# An antibody Fv against an Activator of Hsp90 ATPase homologue domain

The surface we examined was a stretch of β-strands and neighbouring loops, with aromatic side chains lying among charged ones. It belonged to an Activator of Hsp90 ATPase homologue 1/2-like C-terminal domain-containing protein, and the binder covering it was an antibody Fv.

Our target: MEHEKKEITVKVQVNLSPHIVWEYWTDPEHIVNWNCASDDWHTPTAVNDLQQGGWFRWRMEAKDRSAGFDFEGRYDEIVPNEKIIYTMADGRRVKILFTNVDNNTLITETFDTETLNPADMQRAGWQAILDRFKYYVELNEK

Our starting binder: VH: QVQLVQSGAEVKKPGSSVKVSCKASGGTSSIPDLHWVRQAPGQGLEWIGRIVQFFYIINYNQKFKGRATITADKSTSTAYMELSSLRSEDTAVYYCAREDVSGKTSLAYWGQGTLVTVSS VL: QIQLTQSPSSLSASVGDRVTITCSASSSILYLYWYQQKPGKAPKAWIYYTNKLLSGVPSRFSGSGSGTDYTLTISSLQPEDFATYYCQQSFFGIWTFGGGTKVEIK

Here is the predicted structure of the unmutated complex.
């Protein structure tokens, strides 16, 4: 019996249509600007082969150079403007839904947990990235 | 300035285990992302595995799957690599190494190495 | 896992010679890295992202390639270039080194 898997769901509503939200979510030139949980981190480079079986690699680094790593995954399913499912390098799965709500977008992100960090810390980190995405898109689209 | 200091040389018998430590100092993080690389006498570099602290991801070279265990202790800024079921072929210098975090992703910082000798 | 095959395993050349070392990957990779190692020392990062030199690396060194085929070139070999050179790549969290190329100055 494998270790019991737990999932966490984070959400944000972005006041823009799913088509616009999708463009910002998937374009490497945008990903490098929003993909961090705090101003202490940045994403210097991103590669994103957005197709089923495609692979992504986003380099994430602490600005004080204390830590860095490649965030990598493989896309299992892509439904444009609606759904992304991918598997991280360690086998943890992530499901992202882009739901149209009166021409705005509800982003729902559900991910498998890991066992080193408390669940509340994991939730806070993933939620912070979503919140930063919302801020970035809405600022750039006015 | 980041420094990586490893535990001292060890002599082990076949079938036993060895646990090499690597303590990070002079840096700002509690546990750095670390790689383990070995080099047998007169041989090339062989990657064993790595730990990514941010997402708690551990990856192993398939060759060492089931024998190598990488762990870390945040309270002491120390990472460990344990290799079990030792054979004479495991005689090597074992290095810990850390990536350059200025966007280059190469292994820029290396420990001094730990000689592990496996002999009857 | 992606395997890297370096060629040649060793070579001897004279000061001033142009030296080329190859590294072949078992499947297409994004970037290739090179390390220099002198006897009794830990390796040094040398070339990153296929063709970019680390700080302090002489301009006579260059890297090139794409897909599965990569090269390290020394345009005019110097006595201090005596070393073993390793290629390295990572994919999906797995890092792989080539077998190394020992460069001897004749």
């Amino acid at each position: 019996m494998e270790h019991e898997k737990k999932e966490i769901t984070v959400k944000v509503q972005v006041n823009l249509s799913p088509h616009i939200v999708w463009e910002y979510w998937t374009d490497p030139e945008h990903i490098v600007n929003w993909n961090c949980a705090s101003d202490d981190w940045h994403t210097p480079t991103a590669v994103n082969d957005l197709q089923q079986g495609g692979w992504f690699r986003w380099r994430m680094e602490a600005k004080d150079r204390s830590a860095g790593f490649d965030f990598e995954g493989r896309y299992d399913e892509i439904v444009p403007n609606e759904k992304i499912i991918y598997t991280m390098a360690d086998g943890r799965r992530v499901k992202i839904l882009f739901t149209n709500v009166d021409n705005n977008t509800l982003i729902t992100e559900t991910f498998d947990t890991e066992t080193l960090n408390p669940a509340d810390m994991q939730r806070a980190g993933w939620q912070a990235i979503l919140d930063r995405f919302k801020y970035y898109v809405e600022l750039n689209e006015k | 300035q980041v420094q990586l200091v490893q535990s001292g040389a060890e002599v082990k018998k076949p079938g036993s285990s060895v646990k090499v430590s690597c303590k990070a100092s002079g840096g700002t993080s509690s546990i750095p992302d670390l790689h383990w690389v070995r080099q047998a006498p007169g041989q090339g570099l062989e990657w064993i595995g790595r730990i990514v602290q941010f997402f708690y991801i551990i990856n192993y070279n398939q060759k060492f799957k089931g024998r190598a265990t990488i762990t870390a202790d945040k309270s002491t800024s120390t990472a460990y690599m344990e290799l079990s079921s030792l054979r004479s072929e495991d005689t090597a210098v074992y290095y810990c190494a850390r990536e350059d975090v200025s966007g280059k992703t190469s292994l820029a910082y290396w420990g001094q190495g730990t000689l592990v000798t496996v002999s009857s | 896992q992606i395997q890297l095959t370096q060629s040649p395993s060793s070579l001897s050349a004279s000061v001033g010679d142009r030296v080329t070392i190859t590294c072949s990957a078992s499947s297409s990779i994004l970037y290739l890295y090179w390390y220099q190692q002198k006897p009794g020392k830990a390796p040094k990062a040398w070339i990153y992202y296929t063709n970019k030199l680390l700080s302090g690396v002489p301009s006579r060194f260059s890297g090139s390639g794409s897909g599965t085929d990569y090269t390290l070139t020394i345009s005019s070999l110097q006595p201090e270039d005596f070393a073993t050179y390793y290629c390295q790549q990572s994919f999906f969290g797995i890092w792989t080194f080539g077998g190394g190329t020992k460069v001897e100055i004749k």

However plausible they seem, all structures and binding effects here were computed, not measured. Numbering ran sequentially along each chain, without an antibody scheme. Each variant was made from, and compared with, the best design so far, called the reference.

## 1. Heavy-chain F54→L

Heavy-chain F54→L was predicted to be roughly affinity-neutral. Phenylalanine had rested against target W41, M60 and F69, while leucine reached only W41. The contacts did not explain why that loss cost so little. We kept the starting design.

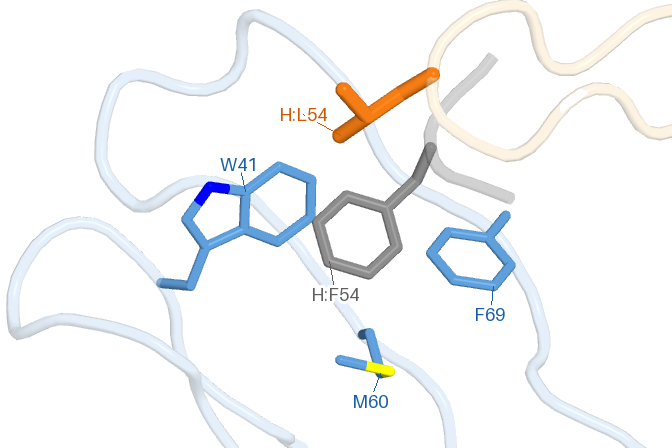
Heavy-chain F54→L beside target W41, M60 and F69, with the old side chain gray, the new one orange and the target's residues blue. Dashes in these pictures mark polar contacts in a single prediction; the text goes by what most predictions agree on, which may be fewer bonds.

## 2. Heavy-chain T28→I and R98→L

Versus the reference, the variant with heavy-chain T28→I and R98→L was predicted to bind far more weakly. Threonine had touched target S66, and arginine had hydrogen-bonded to the backbone of target R65 and S66. The variant could not be placed reliably. Leucine's side chain cannot donate those bonds, a possible cause, though neither mutation was tested alone.

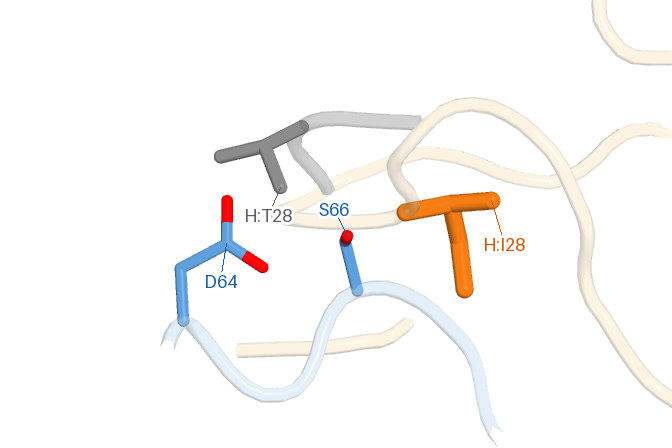
Heavy-chain T28→I, overlaid on the earlier pose, near target D64 and S66.

## 3. Heavy-chain F54→P and F55→G

The computed binding verdict on heavy-chain F54→P with F55→G: greatly worsened. Together the rings had covered target W41, M60, F69 and F71, and no dependable pose emerged without them. Proline restricts a backbone and glycine loosens it, so loop shape may have suffered along with packing.

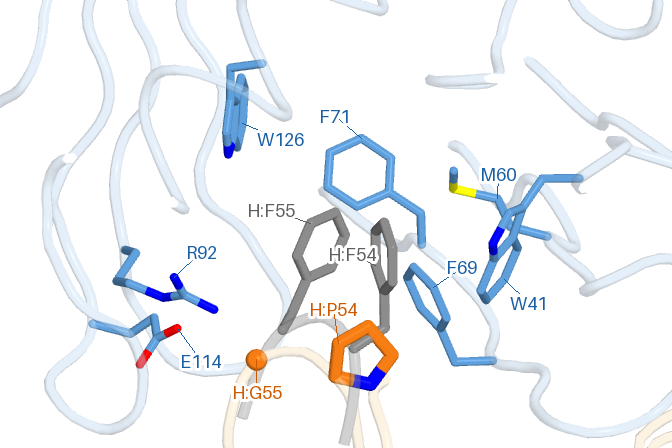
Heavy-chain F54→P and F55→G among target W41, M60, F69 and F71.

## 4. Light-chain F92→H

Light-chain F92→H was modelled as strongly affinity-reducing. Phenylalanine had lain against target W55, G73, R74 and A89, its backbone hydrogen-bonded to target E72. With histidine, the binding mode became uncertain. This patch perhaps disfavored a more polar ring.

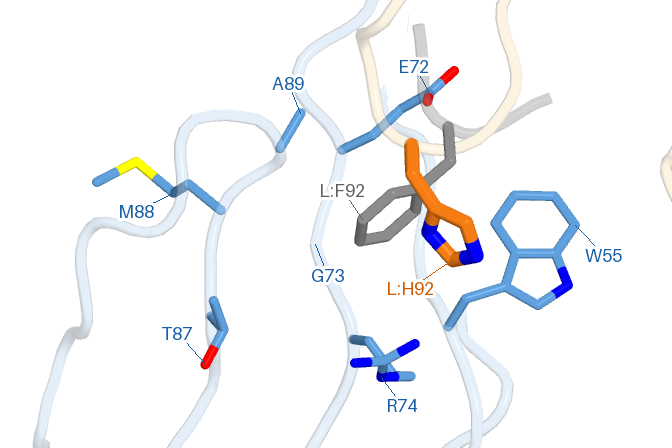
Light-chain F92→H beside target W55, E72, G73, R74 and A89.

## 5. Heavy-chain F55→G

Against the reference, the heavy-chain F55→G variant was expected to be much the weaker binder. The ring had met target F69 and F71, while the backbone bonded to target R92. Removing this side chain alone left no convincing pose, suggesting that it was a hydrophobic anchor.

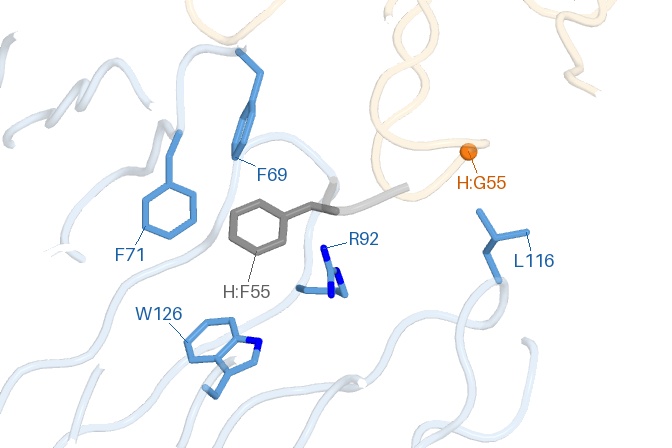
Heavy-chain F55→G, overlaid on the earlier pose, near target F69, F71 and R92.

## 6. Heavy-chain F55→L and T105→Q

For heavy-chain F55→L with T105→Q, the verdict was worsened predicted binding. Phenylalanine had packed against target F69 and F71, and threonine against target R59; the new contacts were unresolved. Leucine may have been an incomplete substitute for the ring, but glutamine could also have contributed.

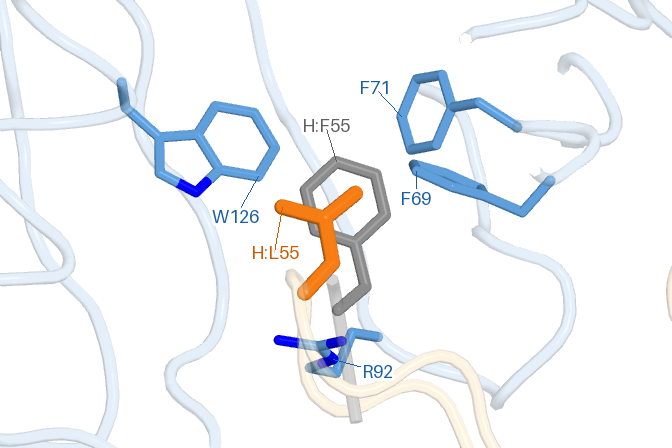
Heavy-chain F55→L beside target F69, F71, R92 and W126.

## 7. Heavy-chain T105→N and light-chain F91→S

Heavy-chain T105→N with light-chain F91→S was predicted to be sharply affinity-reducing. The original residues had touched target R59 and W55, respectively, and the variant had no trustworthy placement. Losing aromatic packing against the tryptophan was a plausible cause, although the two effects could not be separated.

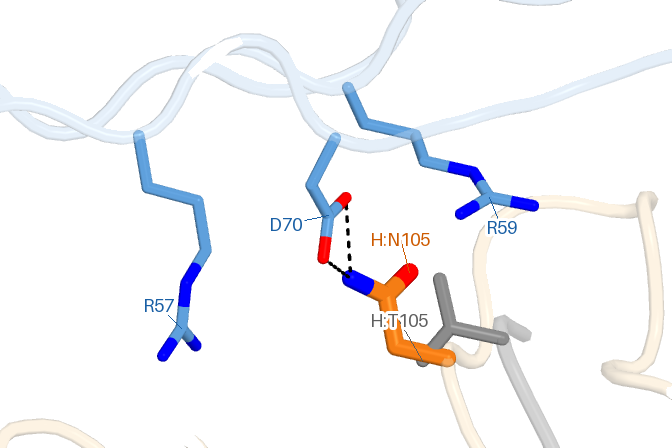
Heavy-chain T105→N near target R57, R59 and D70.

## 8. Heavy-chain I57→V and light-chain Y49→K

Compared with the reference, heavy-chain I57→V with light-chain Y49→K gave a far weaker predicted binder. Isoleucine had leaned on target D90, while tyrosine only grazed target T45. The new pose was uncertain, and those modest contacts did not explain so large a drop.

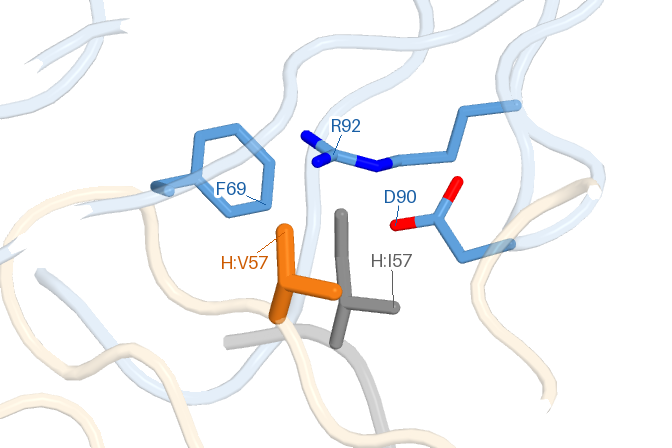
Heavy-chain I57→V near target F69, D90 and R92.

## 9. Light-chain L30→E

The computed binding verdict on light-chain L30→E: greatly improved. Leucine had rested on target W55, whereas glutamate formed a salt bridge with target R57. That charge pairing probably drove the gain.

The heavy chain adjusted too. Its I57 reached target M88, its N59 hydrogen-bonded to the backbone of target A89, and its K74 bonded to target N117. Meanwhile, heavy-chain R98 lost its bond to target R65, and heavy-chain E99 and T105 let go of target R59. This variant became the reference.

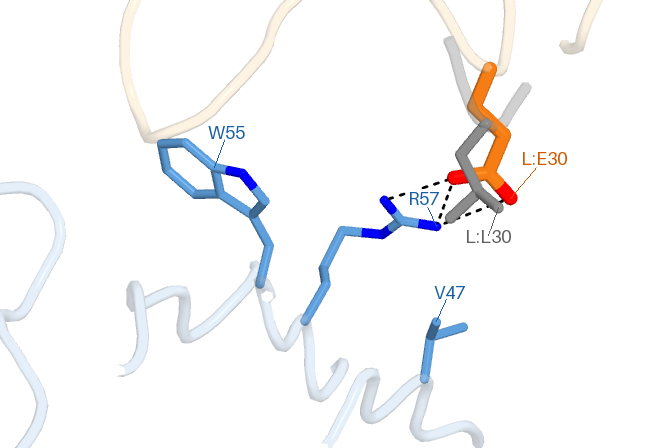
Light-chain L30→E beside target V47, W55 and R57.

## 10. Light-chain F92→I

Light-chain F92→I was modelled as affinity-enhancing. Isoleucine kept the backbone bond to target E72 and the packing against target G73 and A89, but gave up the ring's packing against W55, E72 and M88. Contacts alone did not explain the gain; given the histidine result, a compact nonpolar group may have fitted best. We carried this mutation forward.

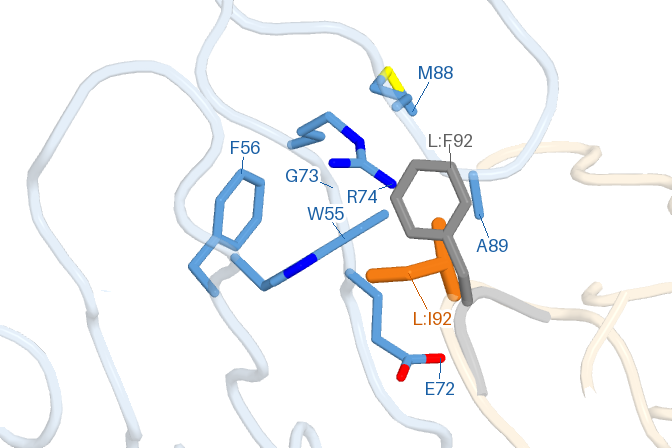
Light-chain F92→I among target W55, E72, G73, M88 and A89.

## 11. Heavy-chain F54→L

Versus the updated reference, heavy-chain F54→L was predicted to give a much weaker binder. Leucine held on to target W41 and F69 but lost M60. The same mutation had been neutral earlier despite also losing that methionine, so its effect apparently depended on the surrounding design.

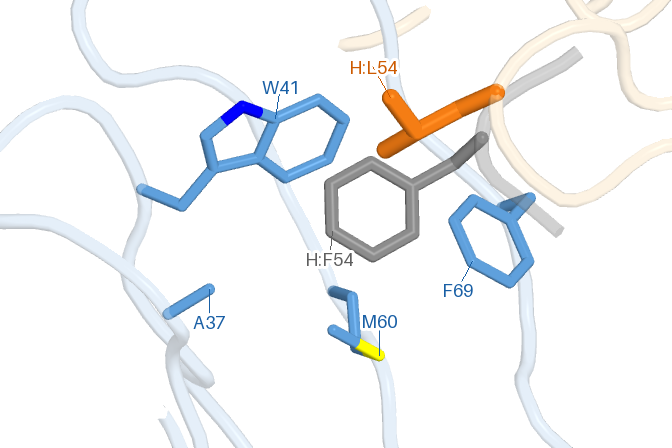
Heavy-chain F54→L near target A37, W41, M60 and F69.

## 12. Heavy-chain I57→E

For heavy-chain I57→E, the verdict was worsened modelled binding. Isoleucine had packed against target M88 and D90. Glutamate lost the methionine and put its negative charge beside the aspartate, probably causing repulsion. Light-chain I92 also lost touch with target G73.

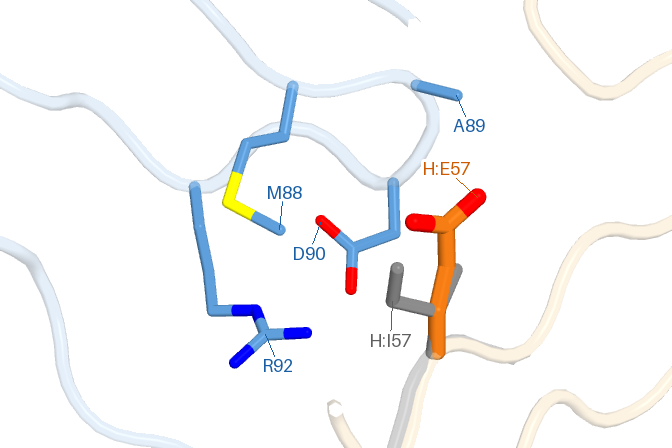
Heavy-chain I57→E beside target M88, A89, D90 and R92.

## 13. Heavy-chain V52→T and F54→L

Heavy-chain V52→T with F54→L was predicted to be affinity-enhancing. Threonine sat against target F69 as valine had, and leucine again kept target W41 and F69 without M60. Elsewhere, heavy-chain D33 gained a hydrogen bond to the backbone of target G68, heavy-chain I57 reached target F71, and the heavy-chain D100 backbone bonded to target R59.

Leucine alone had fared badly on this same reference, so threonine made the difference in its presence, perhaps by letting the loops settle differently. Both mutations entered the reference.

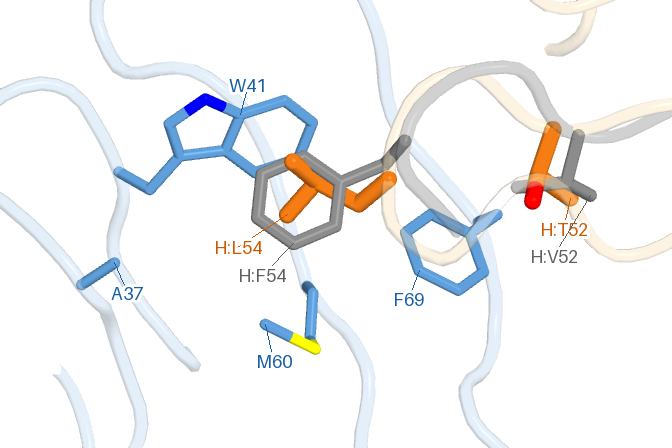
Heavy-chain V52→T and F54→L near target W41, M60 and F69.

## 14. Heavy-chain Y56→N and light-chain F91→L

Next to the reference, the variant with heavy-chain Y56→N and light-chain F91→L was expected to bind far more weakly. Tyrosine had spanned target E114, L116 and N117, with a backbone bond to target R92, while phenylalanine had covered target W55. No reliable pose remained, and the loss of either ring could have been responsible.

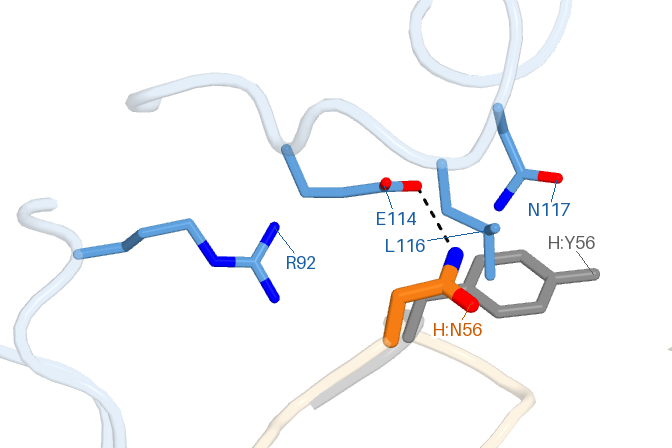
Heavy-chain Y56→N beside target R92, E114, L116 and N117.

## 15. Heavy-chain T52→V and light-chain E30→D

The predicted binding verdict on heavy-chain T52→V with light-chain E30→D: greatly worsened. Threonine had touched target F69 and glutamate had paired with target R57; their replacements could not be located with confidence. Aspartate may have been too short, but restoring valine beside heavy-chain L54 also recreated the unfavorable combination of variant 11.

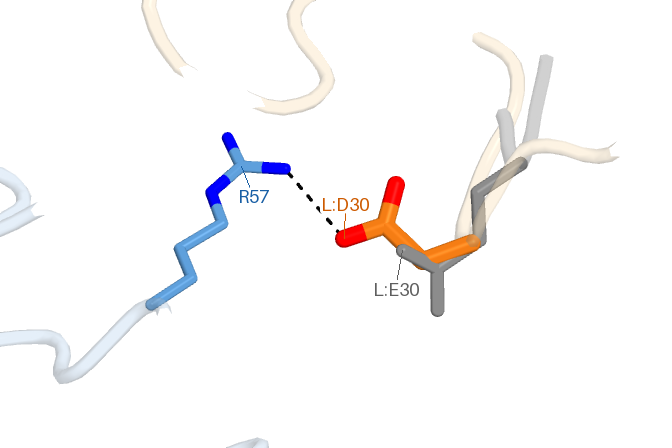
Light-chain E30→D beside target R57.

## 16. Heavy-chain G103→E

Heavy-chain G103→E was computed to be about affinity-neutral. Glycine's backbone had bonded to target E61, whereas glutamate found no lasting partner. Heavy-chain V101 gained packing against target E61, perhaps compensating, while heavy-chain D33 and D100 lost their bonds to target G68 and R59. The reference stayed unchanged.

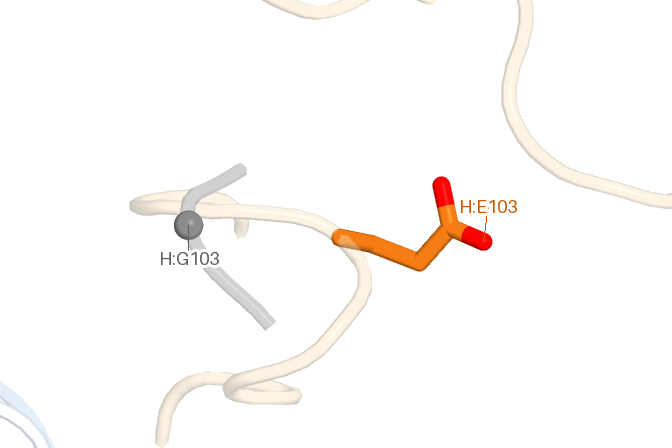
Heavy-chain G103→E, with the old binder overlaid on the new pose and no target residue near enough to draw.

## 17. Heavy-chain I57→W

Versus the reference, the heavy-chain I57→W variant was a far weaker predicted binder. Tryptophan retained isoleucine's contacts with target F71, M88 and D90, adding F69, E72 and A89. However, heavy-chain F55 lost target M88, and heavy-chain D33 and D100 lost their bonds to target G68 and R59. The bulky ring probably displaced its neighbours.

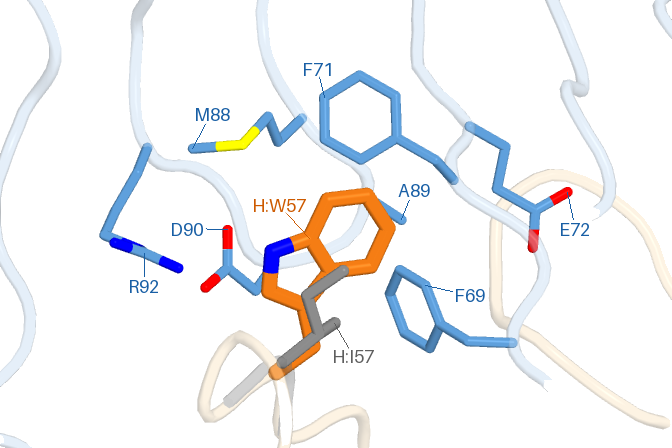
Heavy-chain I57→W among target F69, F71, E72, M88, A89 and D90.

## What the target wanted

The best design overall was variant 13, carrying light-chain L30→E and F92→I with heavy-chain V52→T and F54→L. Its interface was confidently modelled, and its predicted binding was far better than at the start.

Its sequence: VH: QVQLVQSGAEVKKPGSSVKVSCKASGGTSSIPDLHWVRQAPGQGLEWIGRITQLFYIINYNQKFKGRATITADKSTSTAYMELSSLRSEDTAVYYCAREDVSGKTSLAYWGQGTLVTVSS VL: QIQLTQSPSSLSASVGDRVTITCSASSSIEYLYWYQQKPGKAPKAWIYYTNKLLSGVPSRFSGSGSGTDYTLTISSLQPEDFATYYCQQSFIGIWTFGGGTKVEIK

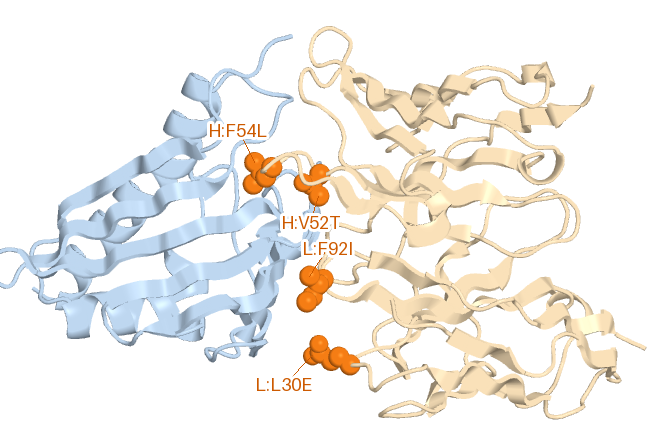
The whole final complex, with the target pale blue, the binder pale orange and side chains differing from the start as orange spheres.

In the heavy chain, the predictions favored an aromatic F55 against target F69 and F71, and a medium-sized, nonpolar I57 beside target M88 and D90. Heavy-chain L54 was favored only alongside T52. Heavy-chain Y56 by target L116, and R98 bonded to target S66, looked worth keeping, though each was changed only in a double mutant.

In the light chain, they favored an acidic E30 facing target R57, a compact hydrophobic I92 over target A89 and, less certainly, an aromatic F91 on target W55.

They disfavored histidine at light-chain 92, removing the ring at heavy-chain 55, and negative charge or great bulk at heavy-chain 57, even when that bulk touched more of the target.